# HC and LC replacements on an antibody Fv against a lipoyl-binding domain

The target is a lipoyl-binding domain-containing protein from Bacillota.

Target sequence: MMVEVQVPMIGQSGMDVKIEVWLAEEGAHIEKGEPLYELSNEKLNQEIESPATGILVKILVPEGETVAVGDILAHIEE

Starting design, an antibody Fv with a heavy chain (HC) and a light chain (LC), each numbered sequentially: VH: QVQLKESGPGLVAPSQSLSITCTVSGFSLTDYNVHWVRQPPGKGLEWLGIIKVLDEIYYDSALMSRLSISKDNSKSQVFLKMNSLQSTDTAMYYCASRSVRKRNLEDYWGQGTLVTVSA VL: DVLMTQTPLSLPVSLGDQASISCRSSQILLKYGVETSPEWYLQKPGQSPKLLIYKNRQAHSGVPDRFSGSGSGTDFTLKISGVEAEDLGVYYCFQSSQSPYTFGGGTQLEIK

Predicted structure:
């Protein structure tokens, strides 16, 4: 089953955020609740936990790109 | 606890093929990408290729027609094959692993195996 | 292919000096992906390379504070504050932003 990793709401509504770093690369086995990536903006930097346990099969949005709430960042196969 | 050990032929005649096995312990090949790197005597490091955990393989551009990388996860082994050896292929050959999880990045190298191509 | 050019080729220093090693890439290394870049390795005589710095600025586990990486774009620097005898060897920069991955030519750090 494919899980879409989406940008969560962080900070003030409507603020764009940047993918600061991916904490794993494609192929990694990830546990639900494990830190998976970091988002940042002018005011904060936050680790975001994986929503699912499985294999990180695809990263769609690399480090350094700006994203908005709800954007799909990656796929995890359960 | 982690070890990588290269096992190769030592001495090889020109035009023959090289096969090196990297045997790993202390980690699973499903969690680490593996690079092959060589170093001719007295010279710098040369990257040869990588096999990733999802089985993507990339090679050095100049050598790719002569190289083959494969692995067997169940045996904890990674293989390098190089065809049509010449004296300029004489080098120390290393396998090196890099964890796919980056939070506690792990980078391990074998001690290398010397391969001499002698006319 | 990305060419990594290191300078100097040889760097004689006195113990306690600061050392700076330059690595210049032929292309911008700010690529999207999961590989760190550039990395810096030390190869001591008779040993396998050891990772010092990854993602340009991150110290690998167990690396002393005197090692730091800096730079951006195409110009990168490894600095060693207060060189110690155990720092002798050949330093390599390495890029893994774009296949094929490439090492710099090396910089030999040696004591005067």
């Amino acid at each position: 089953m494919m899980v879409e990793v989406q940008v969560p709401m962080i900070g003030q509504s409507g603020m764009d955020v940047k993918i600061e770093v991916w904490l794993a690369e494609e192929g990694a086995h990830i546990e639900k609740g494990e830190p998976l990536y970091e988002l940042s903006n002018e005011k904060l930097n936050q680790e975001i936990e994986s929503p699912a346990t499985g294999i990180l099969v695809k990263i769609l949005v690399p480090e350094g790109e700006t994203v908005a709430v709800g954007d799909i960042l990656a796929h995890i196969e359960e | 606890q982690v070890q990588l050990k290269e096992s190769g032929p030592g001495l090889v005649a020109p035009s023959q093929s090289l096969s090196i096995t990297c045997t790993v312990s202390g980690f699973s090949l499903t969690d680490y990408n593996v690079h092959w790197v060589r170093q001719p005597p007295g010279k710098g490091l040369e990257w040869l290729g990588i096999i990733k955990v999802l089985d993507e393989i990339y090679y050095d551009s100049a050598l790719m027609s002569r190289l083959s990388i494969s692995k067997d996860n169940s045996k904890s082994q990674v293989f390098l094959k190089m065809n049509s050896l010449q004296s300029t292929d004489t080098a120390m050959y290393y396998c090196a692993s890099r964890s796919v999880r980056k939070r506690n990045l792990e980078d391990y190298w074998g001690q290398g195996t010397l391969v001499t191509v002698s006319a | 292919d990305v060419l990594m050019t290191q300078t100097p080729l040889s760097l004689p220093v006195s113990l306690g000096d600061q050392a700076s090693i330059s690595c210049r890439s032929s292309q911008i290394l700010l690529k999207y992906g999961v590989e760190t870049s550039p990395e810096w390795y030390l190869q001591k005589p008779g040993q396998s390379p050891k990772l010092l710095i990854y993602k340009n600025r991150q110290a690998h586990s167990g690396v002393p504070d005197r090692f730091s990486g800096s730079g951006s774009g195409t110009d990168f620097t490894l600095k060693i504050s207060g060189v110690e005898a155990e720092d002798l060897g050949v330093y390599y920069c390495f890029q893994s932003s774009q296949s094929p991955y490439t090492f710099g030519g090396g910089t030999q750090l040696e004591i005067k």

Every structure and binding outcome below is a computer estimate drawn from predicted interfaces; none has been measured in a laboratory.

## HC N33K and V53R

Q: Two replacements enter the starting design, which is the best design so far. N33K puts a lysine in the first CDR loop of HC, and V53R puts an arginine in the second. The model gives no reliable placement for the old Asn33 or Val53, so their contacts are unknown. How does the new pair fare?

A: The pair is predicted to diminish binding, and the starting design stays the best. Lys33 and Arg53 have no reliable placement either, so contacts cannot explain the result. Both replacements add positive charge, and here that brings no predicted benefit.

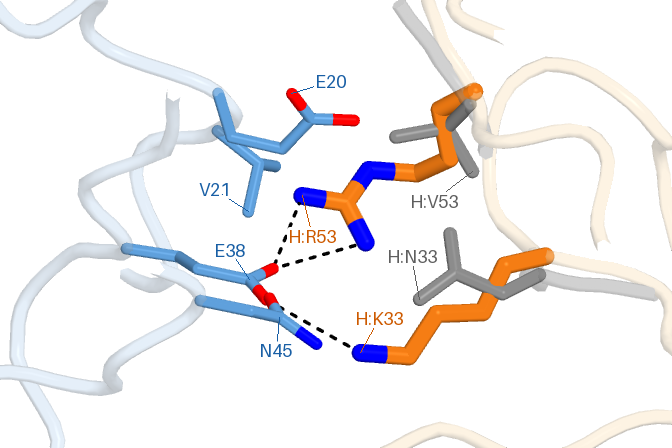
Close-up of HC V53R and N33K, with the old binder laid onto the new pose: old side chains gray, new ones orange, and target residues Glu20, Val21, Glu38 and Asn45 blue. Throughout, dashed lines are the polar contacts of just the one model drawn; the text follows the consensus of the predictions, so the two can differ.

## HC S99A and R101E

Q: Both replacements fall in the third CDR loop of HC. S99A trades a small polar side chain for a smaller nonpolar one, and R101E swaps a positive charge for a negative one. What Ser99 and Arg101 touch is not resolved. What does the model make of the change?

A: Predicted affinity is lower than for the best design so far, which remains the starting design. The new residues cannot be placed dependably. The target is rich in glutamate, so a negative charge at 101 may be unwelcome, but S99A came along with it and the two effects cannot be separated.

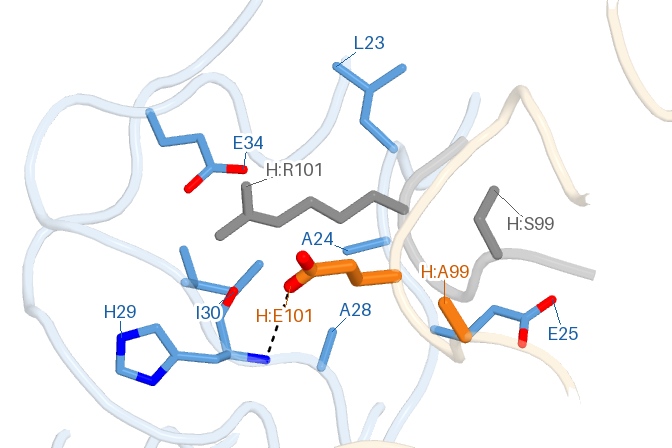
Close-up of HC R101E and S99A with target residues Leu23, Ala24, Glu25, Ala28, His29, Ile30 and Glu34.

## HC R103K

Q: R103K exchanges one positively charged residue for another, again in the third CDR loop of HC. The contacts of Arg103 are not yet visible in the model. Does lysine serve equally well?

A: By the model, this design is less likely to bind, and Arg103 is kept. Lys103 gains no trustworthy contacts. Since the charge is unchanged, charge alone does not account for the drop, and the contacts offer no further clue.

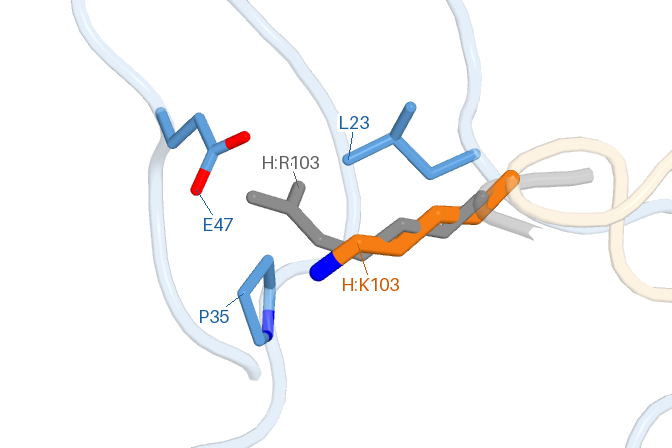
Close-up of HC R103K with target residues Leu23, Pro35 and Glu47.

## LC K55N

Q: The replacement moves to the second CDR loop of LC, where K55N turns a long, positively charged side chain into a shorter, neutral one. The model does not show what Lys55 touches in the starting design. What follows?

A: Predicted affinity decreases, so Lys55 stays. Asn55 has no dependable contacts to compare. Losing a positive charge near a glutamate-rich target is a plausible cause, though only an inference.

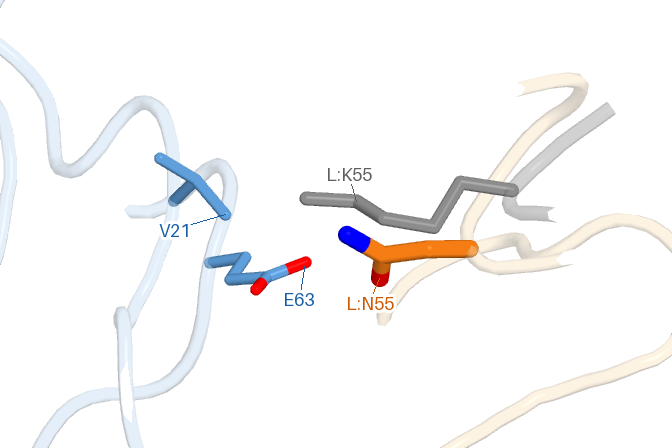
Close-up of LC K55N with target residues Val21 and Glu63.

## HC V100P and K102T

Q: Two more replacements land in the third CDR loop of HC: V100P and K102T. One swaps valine for proline, the other a charged lysine for a small, neutral threonine. Neither old residue has contacts that can be read with any certainty. How does this design compare?

A: It is predicted to bind less well than the best design so far, and neither replacement is carried forward. Pro100 and Thr102 are also left without a clear placement. The contacts do not explain the loss, nor do they show which replacement causes it.

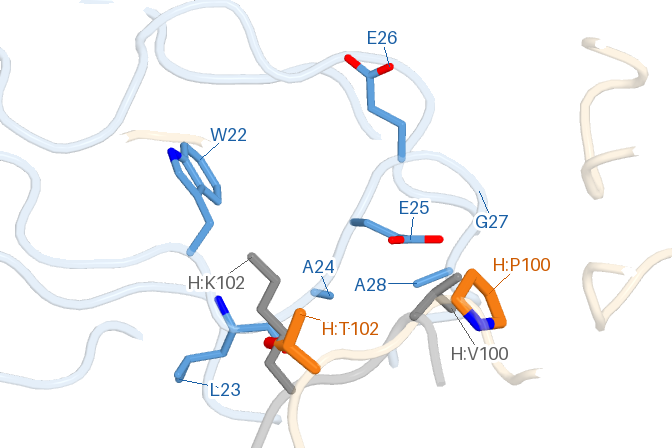
Close-up of HC V100P and K102T with target residues Trp22, Leu23, Ala24, Glu25, Glu26, Gly27 and Ala28.

## HC R101K

Q: R101K makes a single, charge-preserving replacement in the third CDR loop of HC. Arg101 still has no reliably modelled contacts in the starting design. Does the choice between two positive residues matter here?

A: It matters greatly: the replacement is predicted to boost binding by a large margin, and Lys101 is carried forward in the new best design so far. The side chain of Lys101 hydrogen-bonds to the backbone of the target's His29 and forms a salt bridge with the target's Glu34. Opposite charges suit that pairing, but arginine is positive too, so charge does not explain why lysine is preferred.

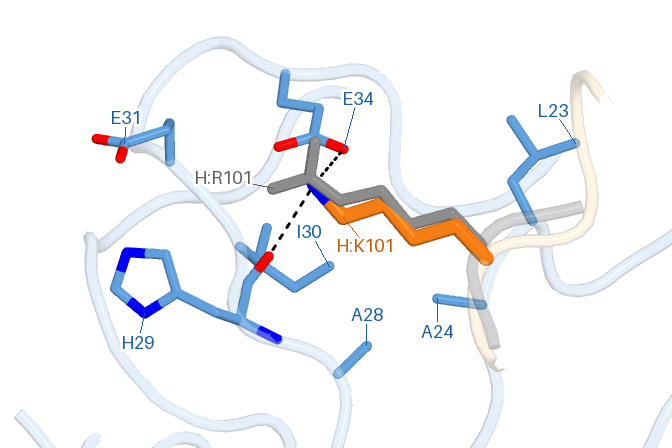
Close-up of HC R101K with target residues Leu23, Ala24, Ala28, His29, Ile30, Glu31 and Glu34.

## HC N33R and V100R

Q: Contacts can now be read in the best design so far. Asn33, in the first CDR loop of HC, hydrogen-bonds with the target's Glu25. Val100, in the third, pairs backbone to backbone with Glu25 and rests its side chain against Glu25 and Ala28. What happens when N33R and V100R replace both with arginine?

A: Predicted affinity is much lower, and both old residues are retained. The model no longer finds a dependable position for either one. A likely reason is that a large, charged side chain is a poor stand-in for compact, nonpolar Val100 beside Ala28, but the trial does not isolate it from N33R.

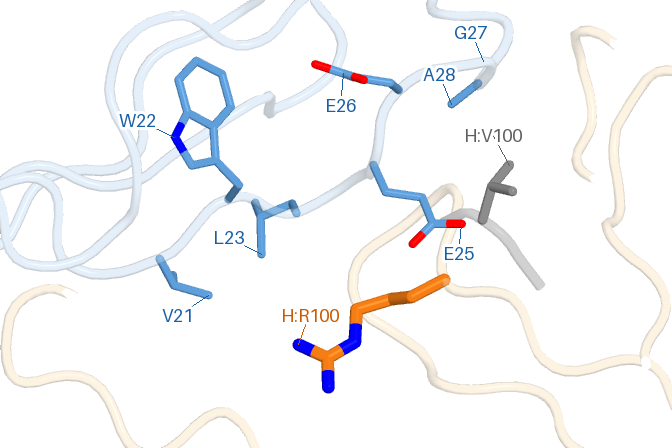
Close-up of HC V100R, laid onto the earlier design's pose, with target residues Val21, Trp22, Leu23, Glu25, Glu26, Gly27 and Ala28.

## HC V53W and K102Q

Q: Val53, in the second CDR loop of HC, sits against the target's Gly27. Lys102, in the third, makes a backbone-to-backbone hydrogen bond with the target's Leu23 and also packs against it. V53W brings in a large aromatic ring and K102Q removes a charge. Does the interface accommodate them?

A: By the model, this design is far less likely to bind, so Val53 and Lys102 stay. Neither new residue has a clear placement. Tryptophan may simply be too bulky for the spot beside Gly27, though K102Q could share the blame.

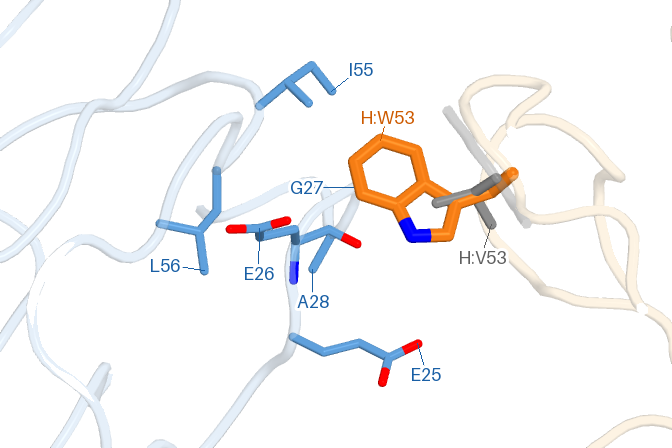
Close-up of HC V53W, laid onto the earlier design's pose, with target residues Glu25, Glu26, Gly27, Ala28, Ile55 and Leu56.

## HC L54G and K101R

Q: Leu54, in the second CDR loop of HC, covers the target's Glu26 and Gly27. Lys101 holds the backbone of His29 and the charge of Glu34. L54G strips away the first side chain, while K101R puts arginine back at 101. What is the combined effect?

A: The pair is predicted to diminish binding severely, and the best design so far is unchanged. No reliable contacts remain at either position. Glycine has no side chain with which to cover Glu26 and Gly27, a probable cost. Restoring Arg101 also undoes a replacement that helped greatly on its own, so the share due to L54G is unknown.

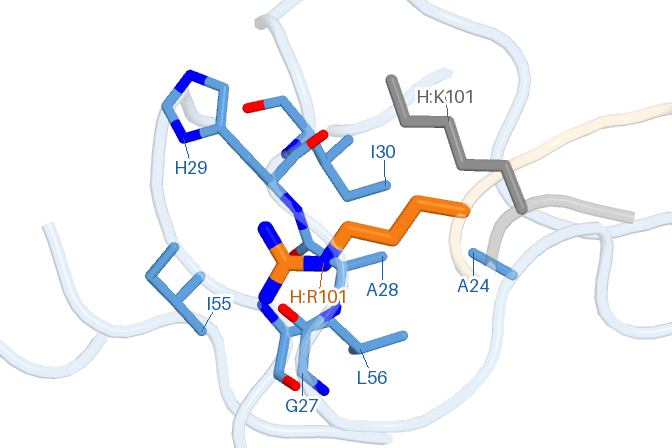
Close-up of HC K101R, laid onto the earlier design's pose, with target residues Ala24, Gly27, Ala28, His29, Ile30, Ile55 and Leu56.

## HC T30H and K101Q

Q: Thr30, in the first CDR loop of HC, makes only slight contact with the target's Gly27, whereas Lys101 bonds to the backbone of His29 and pairs with Glu34. T30H and K101Q change both. Can a neutral, polar residue do the work of lysine?

A: Predicted affinity drops sharply, and neither replacement is kept. His30 still grazes Gly27, but Gln101 loses both of lysine's contacts and only brushes the target's Leu23. Nearby, HC Arg103 gives up a salt bridge with the target's Glu47 and leans on Leu23 instead. Glutamine has no charge to offer Glu34, which probably contributes.

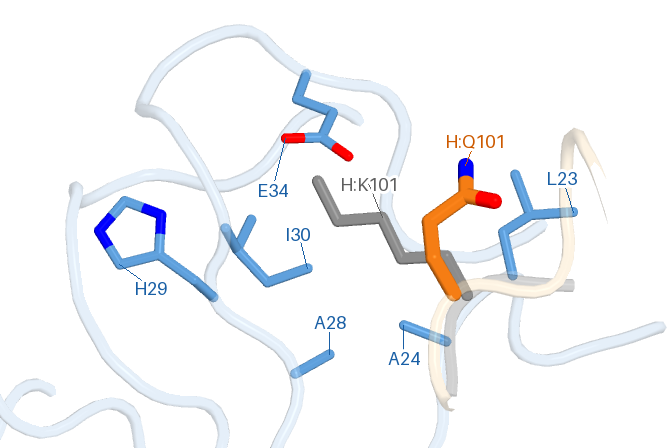
Close-up of HC K101Q with target residues Leu23, Ala24, Ala28, His29, Ile30 and Glu34.

## HC K102L and LC S37Y

Q: K102L replaces the lysine that bonds through its backbone to the target's Leu23 and packs there. S37Y, in the first CDR loop of LC, replaces a serine with no lasting contact to the target. How does this design do?

A: Predicted affinity is higher, and both replacements are carried forward. Leu102 keeps the backbone bond and now packs on the target's Ala24 as well as Leu23. A nonpolar side chain suits these nonpolar neighbors, a likely source of the gain. Tyr37 still has no lasting contact, so its part is unclear.

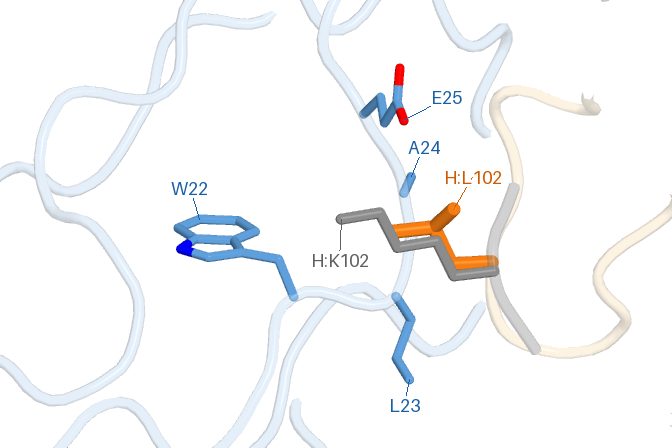
Close-up of HC K102L with target residues Trp22, Leu23, Ala24 and Glu25.

## HC T30N

Q: Thr30 of HC lies at the margin of the interface, just reaching the target's Gly27. T30N substitutes another polar residue. Does this edge position have any influence?

A: Predicted affinity is essentially unchanged, so Thr30 stays in the best design so far. Asn30 makes the same light contact with Gly27. The model also places HC Glu56 near the target's Glu26, two like charges, but with no clear effect on the outcome.

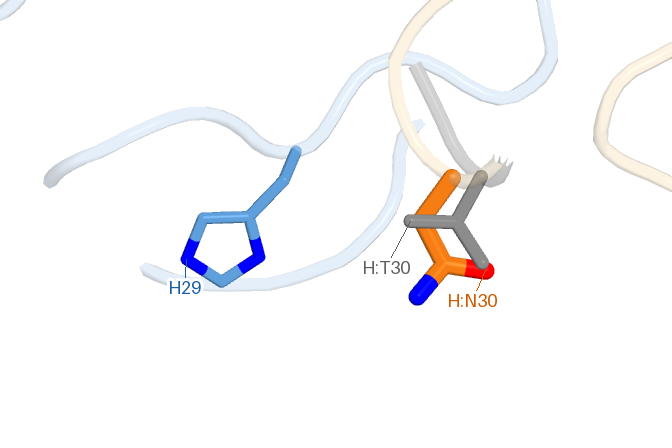
Close-up of HC T30N with target residue His29.

## HC L102K

Q: L102K returns lysine to position 102 while leaving LC Tyr37 in place. Leu102 bonds through its backbone to the target's Leu23 and packs on Leu23 and Ala24. What does this single replacement reveal?

A: It is predicted to diminish binding, and Leu102 is retained. Lys102 preserves the backbone bond and the packing on Leu23 but loses Ala24. With Tyr37 constant, the result supports leucine itself as a contributor to the earlier gain, probably through its nonpolar contact.

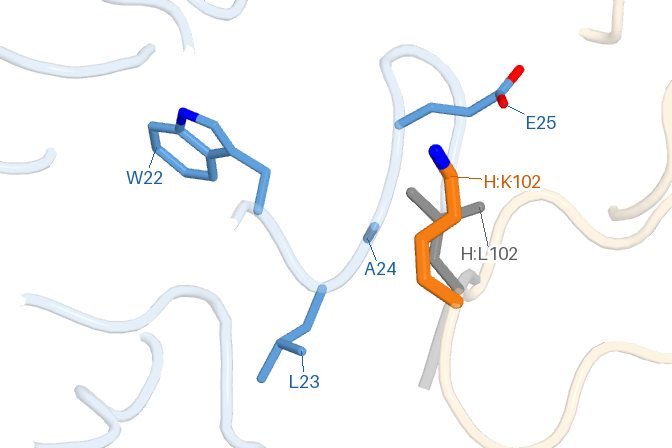
Close-up of HC L102K with target residues Trp22, Leu23, Ala24 and Glu25.

## LC Y32R

Q: Tyr32, in the first CDR loop of LC, packs on the target's Pro62. Y32R gives up the aromatic ring for a long, positively charged side chain. Is that a good exchange?

A: By the model, the new design is more likely to bind, and Arg32 is carried forward. Its side chain hydrogen-bonds to the backbone of the target's Ile59 while still packing on Pro62. The added polar contact, gained without losing the old one, is the likely reason.

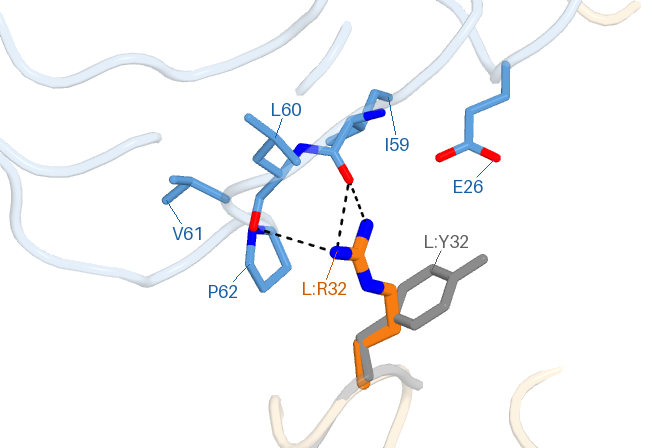
Close-up of LC Y32R with target residues Glu26, Ile59, Leu60, Val61 and Pro62.

## HC K101F and LC R32M

Q: Two positive residues give way to nonpolar ones. HC Lys101 bonds to the backbone of His29 and pairs with Glu34; LC Arg32 bonds to the backbone of Ile59 and packs on Pro62. Can K101F and R32M make up for those contacts with packing?

A: Not in the prediction: affinity is expected to fall steeply, and both old residues stay. Phe101 packs on the target's Ala28 and Ile30, and Met32 on Leu60 and Pro62. The new nonpolar contacts probably do not repay the lost polar ones, but the trial does not divide the loss between the two positions.

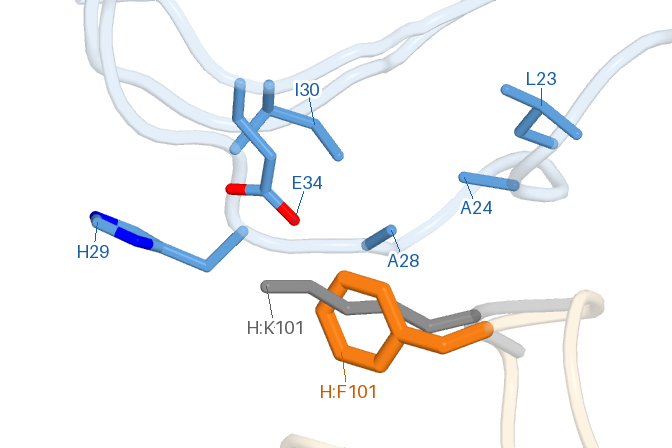
Close-up of HC K101F with target residues Leu23, Ala24, Ala28, His29, Ile30 and Glu34.

## HC L102V

Q: In the best design so far, Leu102 packs on the target's Leu23, Ala24 and Glu25, besides its backbone bond to Leu23. L102V keeps the nonpolar character but shortens the side chain. Is being nonpolar enough?

A: Predicted affinity decreases, and leucine remains. Val102 keeps the backbone bond and the contact with Leu23, but no longer packs on Ala24 or Glu25. The smaller side chain probably covers too little of the target.

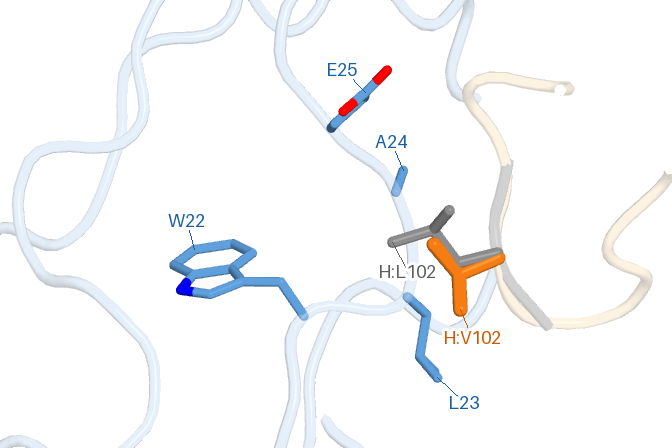
Close-up of HC L102V with target residues Trp22, Leu23, Ala24 and Glu25.

## HC V100S

Q: Val100 pairs with the target's Glu25 through its backbone and packs on Glu25 and Ala28. V100S tests a small, polar side chain there, with nothing else altered. How much rests on the valine?

A: A great deal, by the model: predicted affinity is far lower, and Val100 stays. The interface around Ser100 can no longer be placed dependably. Serine is smaller and more polar than valine, so it is probably a weaker partner for Ala28.

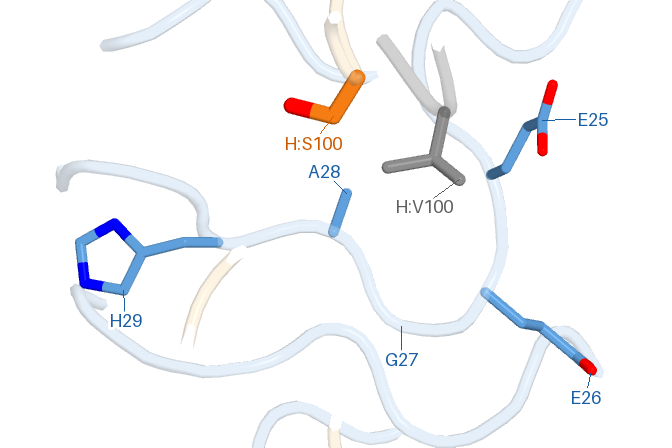
Close-up of HC V100S with target residues Glu25, Glu26, Gly27, Ala28 and His29.

## HC K101R and LC R32Y

Q: K101R and R32Y bring back the starting residues at two positions. Lys101 serves His29 and Glu34, and LC Arg32 serves Ile59 and Pro62. What does the double return do?

A: It is predicted to weaken binding markedly, and the best design so far is kept. Arg101 retains both the bond to the His29 backbone and the salt bridge with Glu34. Tyr32 keeps Pro62 but loses the Ile59 backbone. That lost bond may contribute, yet the listed contacts do not explain so large a drop.

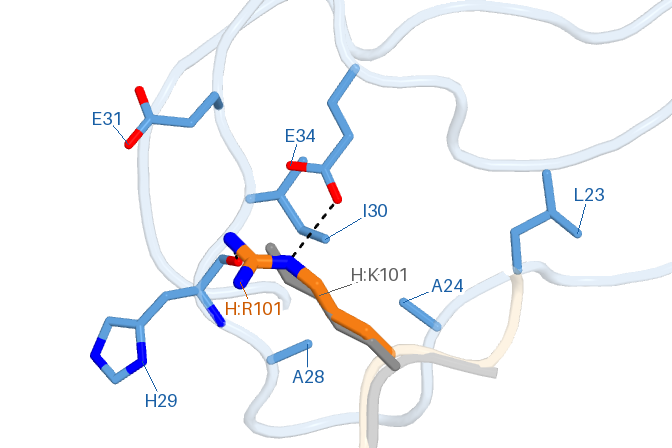
Close-up of HC K101R with target residues Leu23, Ala24, Ala28, His29, Ile30, Glu31 and Glu34.

## The final design

Q: Which design stands at the end?

A: It is the one carrying R101K and K102L in HC with Y32R and S37Y in LC. Its predicted affinity is far higher than that of the starting design.

Final design: VH: QVQLKESGPGLVAPSQSLSITCTVSGFSLTDYNVHWVRQPPGKGLEWLGIIKVLDEIYYDSALMSRLSISKDNSKSQVFLKMNSLQSTDTAMYYCASRSVKLRNLEDYWGQGTLVTVSA VL: DVLMTQTPLSLPVSLGDQASISCRSSQILLKRGVETYPEWYLQKPGQSPKLLIYKNRQAHSGVPDRFSGSGSGTDFTLKISGVEAEDLGVYYCFQSSQSPYTFGGGTQLEIK

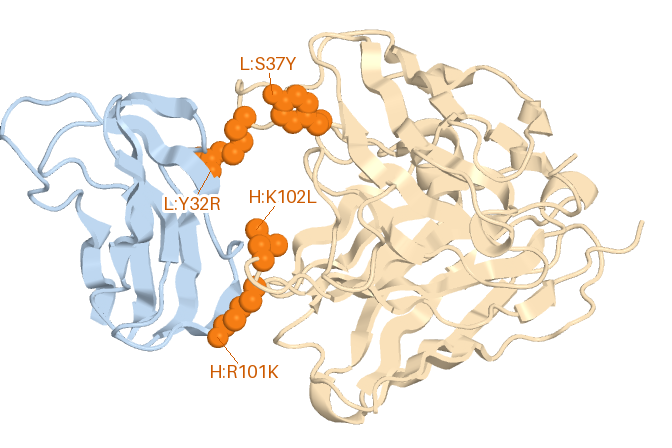
The whole final complex, with the target pale blue, the binder pale orange, and the side chains that differ from the start shown as orange spheres.

## What this target wants from a binder

Q: Which positions carry the interface, and what does each need?

A: The predictions favor a center built on the third CDR loop of HC. Position 101 wants lysine, reaching the His29 backbone and Glu34. Arginine fares much worse there even though it can make the same contacts, so a matching charge is not sufficient. Position 100 wants compact, nonpolar valine against Ala28; serine alone is very costly, and the designs with proline or arginine also do worse, though each had a second replacement. Position 102 wants leucine over Leu23 and Ala24, ahead of both lysine and the shorter valine. At 103, arginine pairs with Glu47 and is favored over lysine.

Around that center, HC Asn33 bonds with Glu25, while Val53 and Leu54 cover Gly27, with Leu54 also reaching Glu26. Replacing these three coincides with losses, but always alongside another replacement, so their individual worth is unsettled. On LC, position 32 favors arginine, which combines the Ile59 backbone with Pro62. Val34 packs on Pro62 and Glu63, though it was never varied. Lys55 pairs with Glu63, and losing its charge is predicted to hurt.

Q: What is best avoided?

A: The predictions advise against trading Lys101 for a neutral or negative residue, against a polar side chain at 100, and against shortening Leu102. Extra positive charge is no cure-all, despite the target's many glutamates: it appears to help at LC 32, but not in the paired replacements at HC 33 and 53 or 33 and 100. HC Glu56 sits near the target's Glu26, a pairing of like charges that no replacement has tested. HC Thr30, at the edge, tolerates asparagine with little change, and the value of LC Tyr37 remains open.